Designing a minibinder against a Flavobacteriales cytochrome c

The target is a cytochrome c from Flavobacteriales, or possibly one domain of it. Proteins of this family typically carry heme and transfer electrons.

Target sequence: MKSLKFILIIFPILIYSQKDSLAISINNGKSLYNDFCIICHMHDGKGQKGIFPPLAKSDYLFKNIQESIKAIKFGGIDGEIIVNGVKYDSKMEKMGLYDDEIADIMNYILNSWENNYDKRITEEYVKSLKTLK

The binder is a helical miniprotein of 88 residues.

Starting binder sequence: SPPNASLEERQRNWPERRANFLARLLVSIVEEFKRLLRAGRGREQIFQALRYLKANFPDIAEFIIEELQKDSDPGARARAQALADRLR

Computed backbone of the complex, before any changes:
């Protein structure tokens, strides 16, 4: 009786906590996006073709999540990248964000503008990323 | 990455952190647009970016337009003037 009830209680709490954590992160990321990213990537994440890469439905973003996080953490990507068939050769400015703030921005970006990514980017994952590899 | 700071310290520093980034970002945007205009490239894309900025962040748009018109390169200045005229 008590062990089964504990299992049932623990499972719903863990499920709610995980979903709340991602939703909270997305909300925090929206605020950070509006303060740091929106001028270049715009309200709709579409950026400006050939100048500021899109984040909305970006093939590069979803193929290169780690590199995208490193671009925020350490500054822009060296050299040309191709996003949805278009070349971009501008480096993104280093934003001076903390690892948890970077995680929150990424969770917002990955789940906005018809983007969908159900794995939460964590502060610990961002902290683990280095400039080399 | 900036050093880890307490939550209270981060909140106190937020306006300065944002302002410092915005200042660097605006310089970087101006430099990128100047590079493109000097090369005779990206005029339509710059126009669309400036139209967005004028509608949503008009002070930023005005700053960028004014800085582009101050370029030492006469071709870039002429292209910046044409962009300013289109945005009126």

The site spans both helices and loops of the target. It offers nonpolar surface at Phe36, Ile39, Cys40, Ile51, Phe52 and Tyr98, and acidic side chains at Asp35, Glu93, Asp100 and Glu101. The starting binder meets it mainly through its first two helices.

All structures and outcomes described here are model predictions, not experimental results. Each mutant is built on, and compared with, the best design so far, called the template.

Mutant 1. In the variant with L25Y and N56G, the interaction with the target is predicted to weaken. Leu25, in the binder's first helix, rests against target Ile39 and Cys40, whereas tyrosine keeps only Cys40. Binder Asn56, in the second helix, grazes target His43, and glycine makes no lasting contact. Tyrosine's hydroxyl may suit this nonpolar spot poorly, or glycine may loosen the helix, but the paired changes cannot be separated. The starting design remains the template.

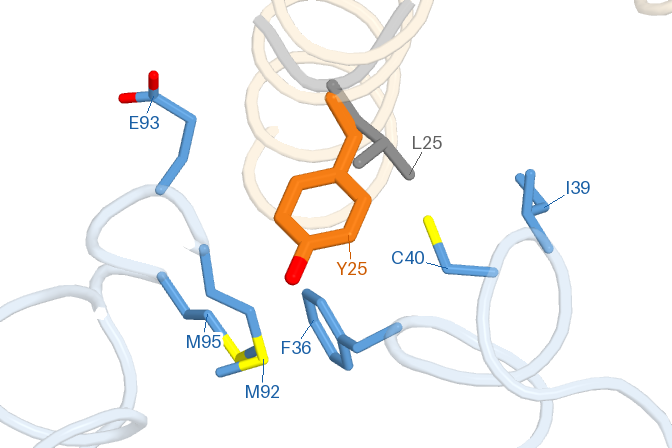
L25Y near target Ile39, Cys40 and Glu93, with the old side chain in gray, the new one in orange and target residues in blue. Here and below, any dashes link polar atoms that lie close in one sampled model; the description keeps to bonds found in a majority of the models.

Mutant 2. Scoring of A49Y places its predicted binding far above the template's. Ala49, in the binder's second helix, reaches only target Gln48. Tyrosine keeps that contact, adds target Phe52 and forms a hydrogen bond to the backbone of target Ile39. The likely explanation is that a ring fills space that alanine leaves empty, while its polar tip finds a partner. This change is made alone, so the gain belongs to it, and the mutant becomes the template.

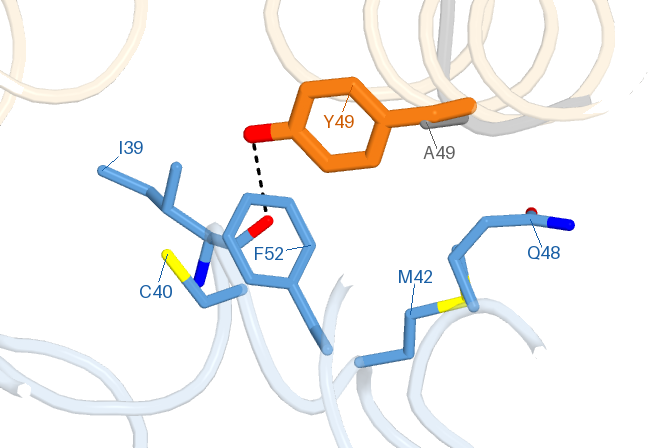
A49Y with target Ile39, Cys40, Met42, Gln48 and Phe52.

Mutant 3. The computed effect of Q45S and A76L on binding is an improvement. In the binder's second helix, Ser45 preserves glutamine's contact with target Ile51 and adds a hydrogen bond to the backbone of target Lys49. A short polar side chain plausibly suits such a close approach to a loop. Position 76, in the binder's fourth helix, has no steady contact with either residue, though leucine could act through the fold. Binder Arg24 also gains a salt bridge to target Glu93. Neither change can be credited alone, and both are carried forward.

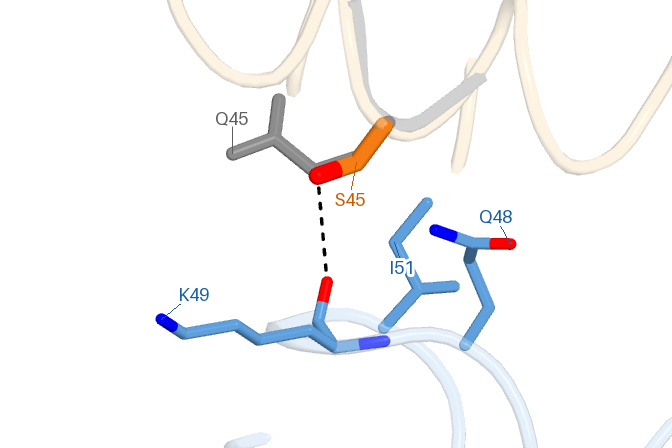
Q45S with target Gln48, Lys49 and Ile51.

Mutant 4. The complex formed with W14R and E32Y is predicted to be tighter than with the template. Both lie in the binder's first helix. Trp14 leans on target Leu32, Asp35 and Phe36. Arginine gives up Phe36, keeps Leu32, forms a salt bridge with Asp35 and hydrogen-bonds to the side chain and backbone of target Ser31. Binder Tyr32 retains glutamate's contact with target Ser90 and adds contact with target Asp89, including a hydrogen bond. Both changes make the binder less negative beside an aspartate, which may help, though their shares are unknown. Both enter the template.

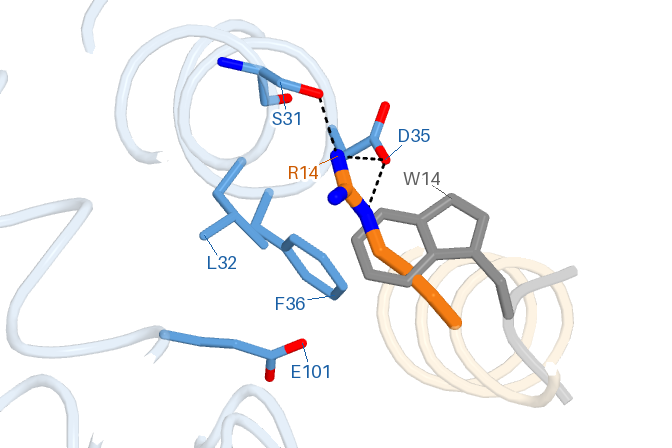
W14R with target Ser31, Leu32, Asp35, Phe36 and Glu101.

Mutant 5. The model estimates that I29L and I60M leave binding about the same. Leu29, in the binder's first helix, meets target Phe52 as isoleucine does, and Met60, in the third, still meets target Ile39. Exchanging one greasy side chain for another apparently preserves what these spots need. The template is unchanged.

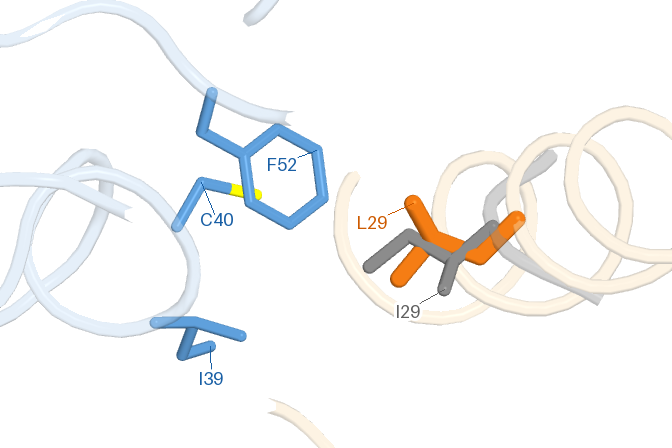
I29L with target Ile39, Cys40 and Phe52.

Mutant 6. Predicted binding after R10Y and R18I is on par with the template's. In the binder's first helix, Arg10 lies against target Tyr98 and forms salt bridges with target Asp100 and Glu123, all of which tyrosine loses. Binder Ile18 stays against target Asp35 and Phe36 but lacks arginine's salt bridge and hydrogen bond to Asp35. Binder Arg12 takes over Tyr98 and Asp100, which may offset some of the loss. Neither change is kept.

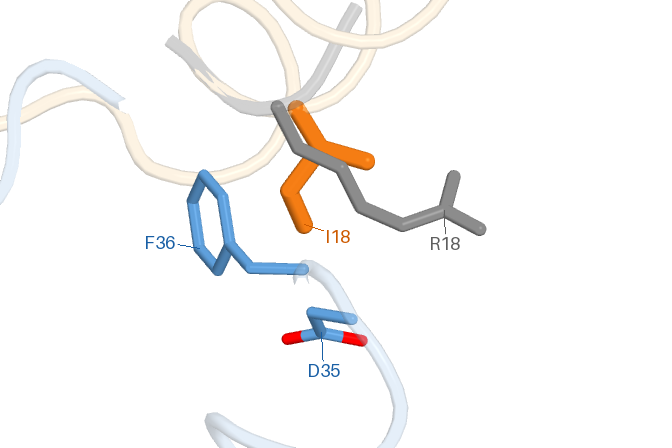
R18I with target Asp35 and Phe36.

Mutant 7. In the N13D variant, the modelled interaction is preserved. Asparagine and aspartate have nearly the same shape, and either one at this position in the binder's first helix hydrogen-bonds to target Tyr98. The added charge brings no evident benefit or cost, and Asn13 stays.

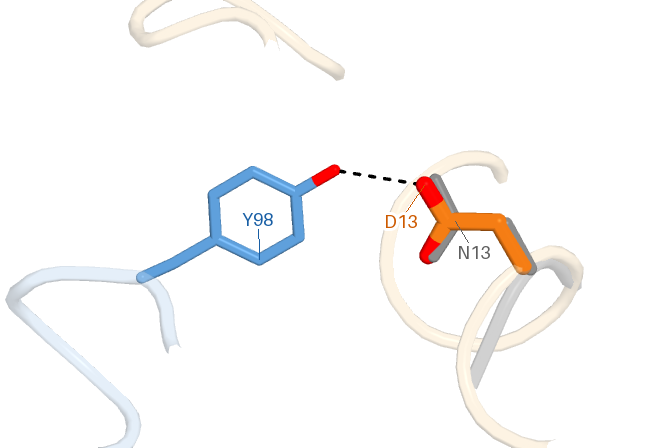
N13D with target Tyr98.

Mutant 8. Scoring of R10K and Y52D puts predicted binding level with the template's. Binder Lys10 keeps target Tyr98 and the salt bridge to target Asp100, but not the one to Glu123. In the second helix, binder Tyr52 contacts target Met42 and hydrogen-bonds to target His43, while the shorter aspartate only brushes target Met42 and Gln48. New contacts from binder Gln48 and Leu53 may compensate, or the ring may contribute less than it seems to. The template stands.

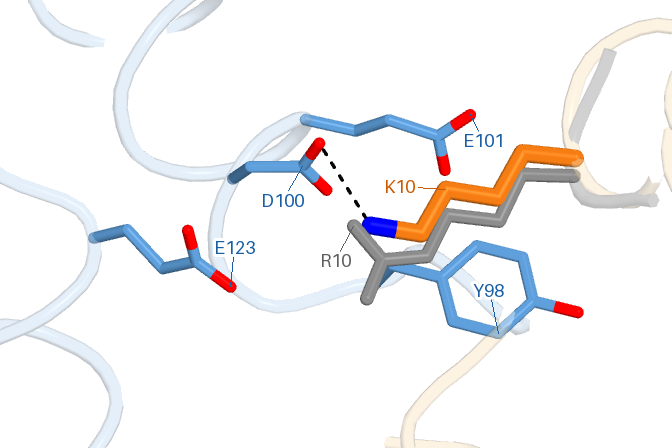
R10K with target Tyr98, Asp100, Glu101 and Glu123.

Mutant 9. The expected effect of R10Q and L53I on binding is neutral. Binder Gln10 remains against target Tyr98 and trades the salt bridges for a hydrogen bond to target Asp100, suggesting that a positive charge is optional here. Position 53, in the binder's second helix, only skims target Ile39 as either leucine or isoleucine. Both changes are set aside.

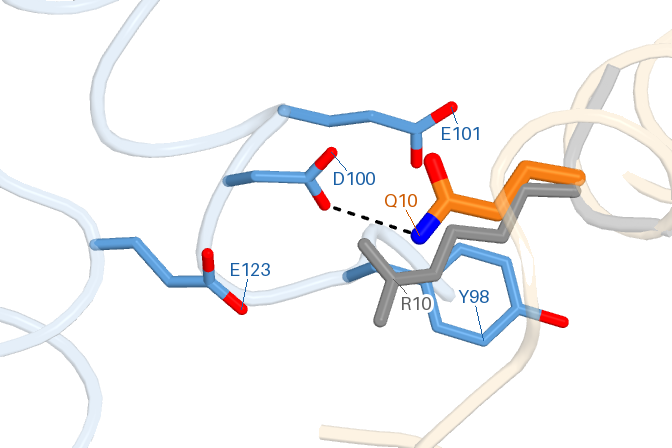
R10Q with target Tyr98, Asp100, Glu101 and Glu123.

Mutant 10. With Y49H, the modelled complex is likely no tighter or looser than with the template. Like tyrosine, binder His49 hydrogen-bonds to the backbone of target Ile39 and contacts target Met42, Gln48 and Phe52. It also reaches target Cys40 and hydrogen-bonds to target Gln48. Two different rings thus perform alike where alanine does much less well, pointing to bulk combined with a hydrogen-bond donor as the useful feature. Tyr49 is retained.

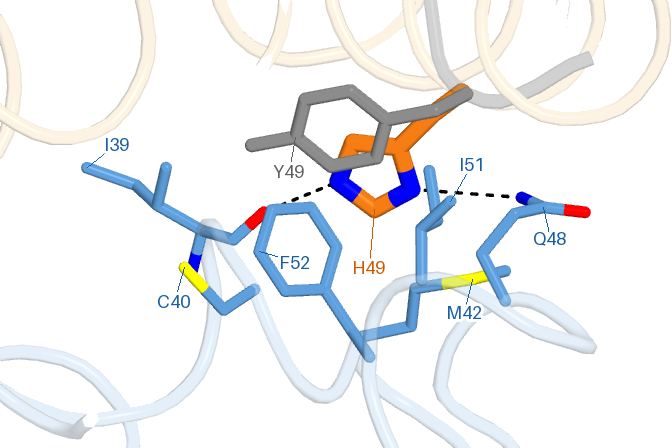
Y49H with target Ile39, Cys40, Met42, Gln48, Ile51 and Phe52.

Mutant 11. The model estimates that R10E and I29L make little difference to binding. Binder Glu10 has no stable contact, as might be expected of an acid facing acidic residues, and binder Arg12 again steps in at target Tyr98 and Asp100. That substitute may explain why even a charge reversal is tolerated. Binder Leu29 touches target Cys40 as well as Phe52. The template does not change.

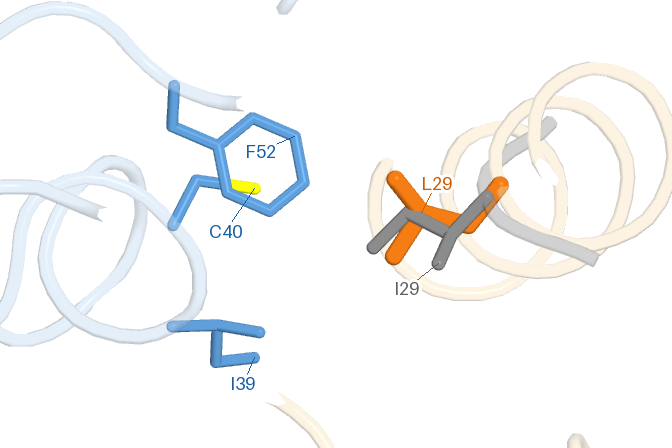
I29L with target Ile39, Cys40 and Phe52.

Mutant 12. Computed binding after R10H and L25F matches the template's. Binder His10 contacts target Tyr98 and hydrogen-bonds to target Asp100. Binder Phe25 keeps leucine's contacts with target Ile39 and Cys40 and extends to Phe52. A ring can therefore fit here, which hints that mutant 1 suffers from the hydroxyl or from its glycine, although the templates differ. Neither change is adopted.

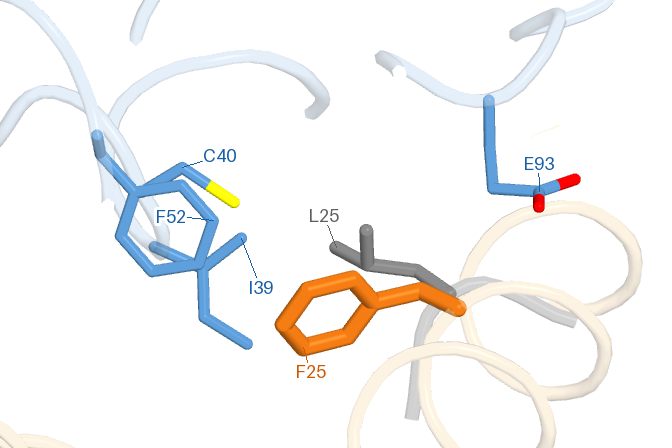
L25F with target Ile39, Cys40, Phe52 and Glu93.

Mutant 13. In the variant with R14L and S28N, the predicted interaction holds steady. Binder Leu14 loses arginine's polar links to target Ser31 and Asp35 but sits against target Leu32 and Phe36. Asn28, also in the binder's first helix, hydrogen-bonds to target Glu93 as serine does. Position 14 seems able to use either the polar or the nonpolar part of its surroundings, a caution against crediting arginine's charge for the gain in mutant 4. The template is kept.

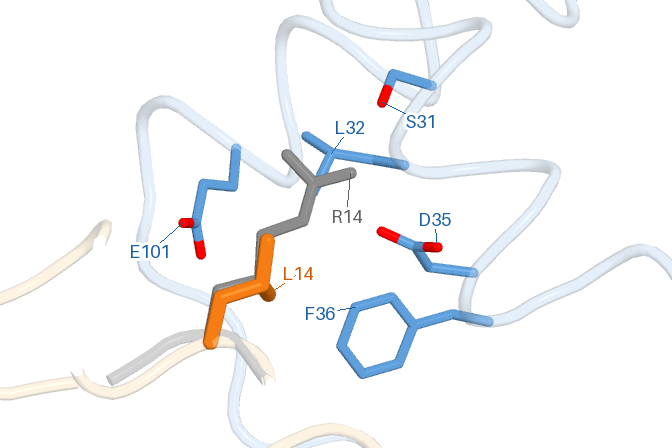
R14L with target Ser31, Leu32, Asp35, Phe36 and Glu101.

Mutant 14. Scoring of L22N and Q48M leaves predicted binding even with the template's. Leu22, in the binder's first helix, lightly touches target Asp35 and Ile39, and asparagine only Asp35. In the second helix, binder position 48 just grazes target Gln48 before and after. Such marginal positions probably have little to gain or lose, and neither change is carried forward.

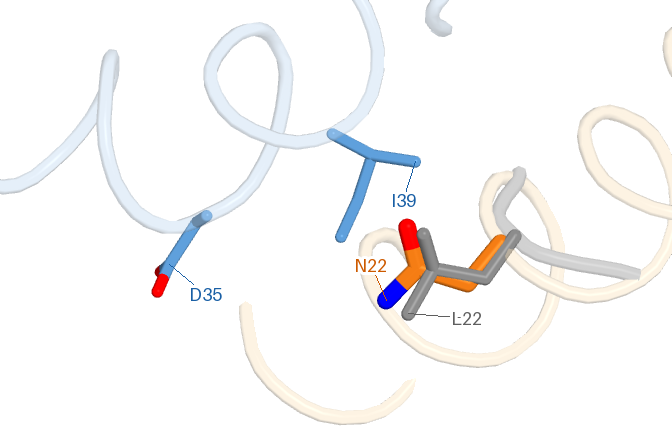
L22N with target Asp35 and Ile39.

Mutant 15. The modelled effect of N13R and R41I on binding is neutral. Binder Arg13 loses the hydrogen bond to target Tyr98, and Ile41, in a binder loop, loses arginine's salt bridge to target Asp89. Meanwhile binder Tyr32 gains contacts with target Ile51 and Phe52. Either these make up the difference or the lost polar links, probably exposed to water, are worth little. The template stays.

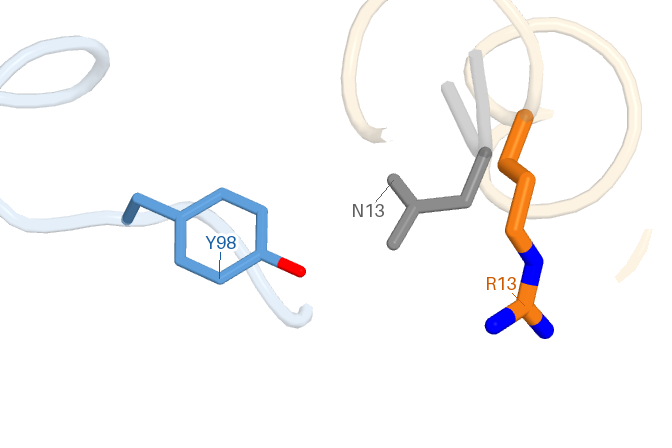
N13R with target Tyr98.

Mutant 16. The complex with F21Y and Q48E is predicted to be about as tight as the template's. Phe21, in the binder's first helix, nestles among target Phe36, Glu93, Lys94 and Met95. Tyrosine keeps these contacts and adds a hydrogen bond to the Phe36 backbone, which may only repay the cost of taking its hydroxyl out of water. Binder Glu48 remains at the fringe of target Gln48. Neither change is kept.

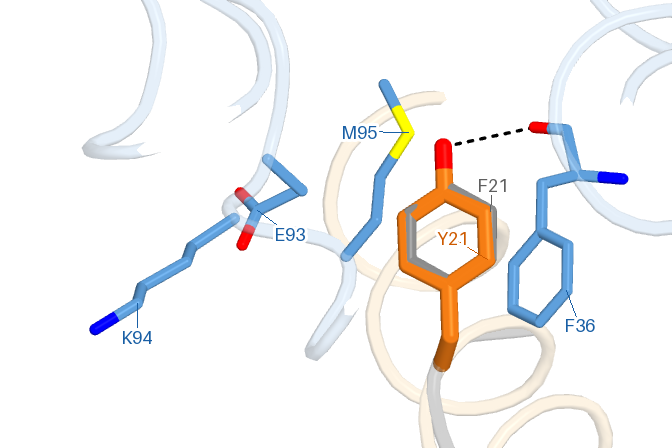
F21Y with target Phe36, Glu93, Lys94 and Met95.

The best design overall is mutant 4, which carries W14R, E32Y, Q45S, A49Y and A76L. Its interface is modelled with confidence, and it is predicted to bind far better than the starting design.

Final binder sequence: SPPNASLEERQRNRPERRANFLARLLVSIVEYFKRLLRAGRGRESIFQYLRYLKANFPDIAEFIIEELQKDSDPGLRARAQALADRLR

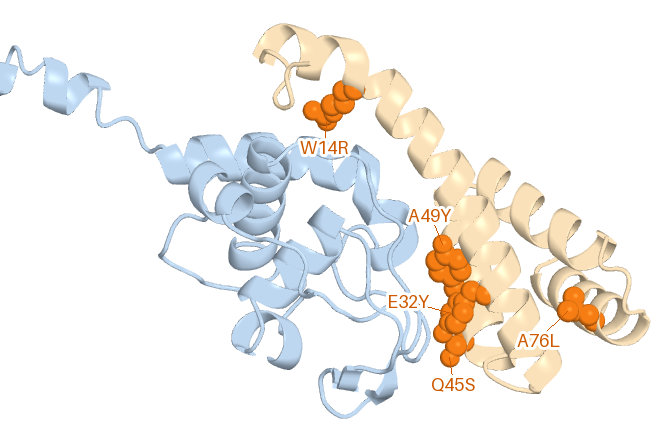
The whole final complex, with the target in pale blue, the binder in pale orange and side chains that differ from the start as orange spheres.

The predictions most clearly favor a ring at binder position 49, tyrosine or histidine, that lies against target Gln48 and Phe52 and hydrogen-bonds to the Ile39 backbone. They also support an aromatic residue at binder position 21 and nonpolar residues at 25, 29 and 60, covering target Phe36, Ile39, Cys40 and Phe52. Binder Ser45 beside the target's Lys49 and Ile51, and binder Tyr32 beside its Asp89, are favored too, though only as parts of paired changes, with Leu76 and Arg14 respectively.

Arginines in the binder's first helix complement the target's acids, but those at 10, 14 and 18 can be replaced in the combinations tried, and Arg17 and Arg24 remain untested. The predictions argue against leaving alanine at binder position 49 and against combining Tyr25 with Gly56. They also give little reason to pursue fringe positions such as 22, 48 and 53, or to assume that an extra hydrogen bond will tighten the complex.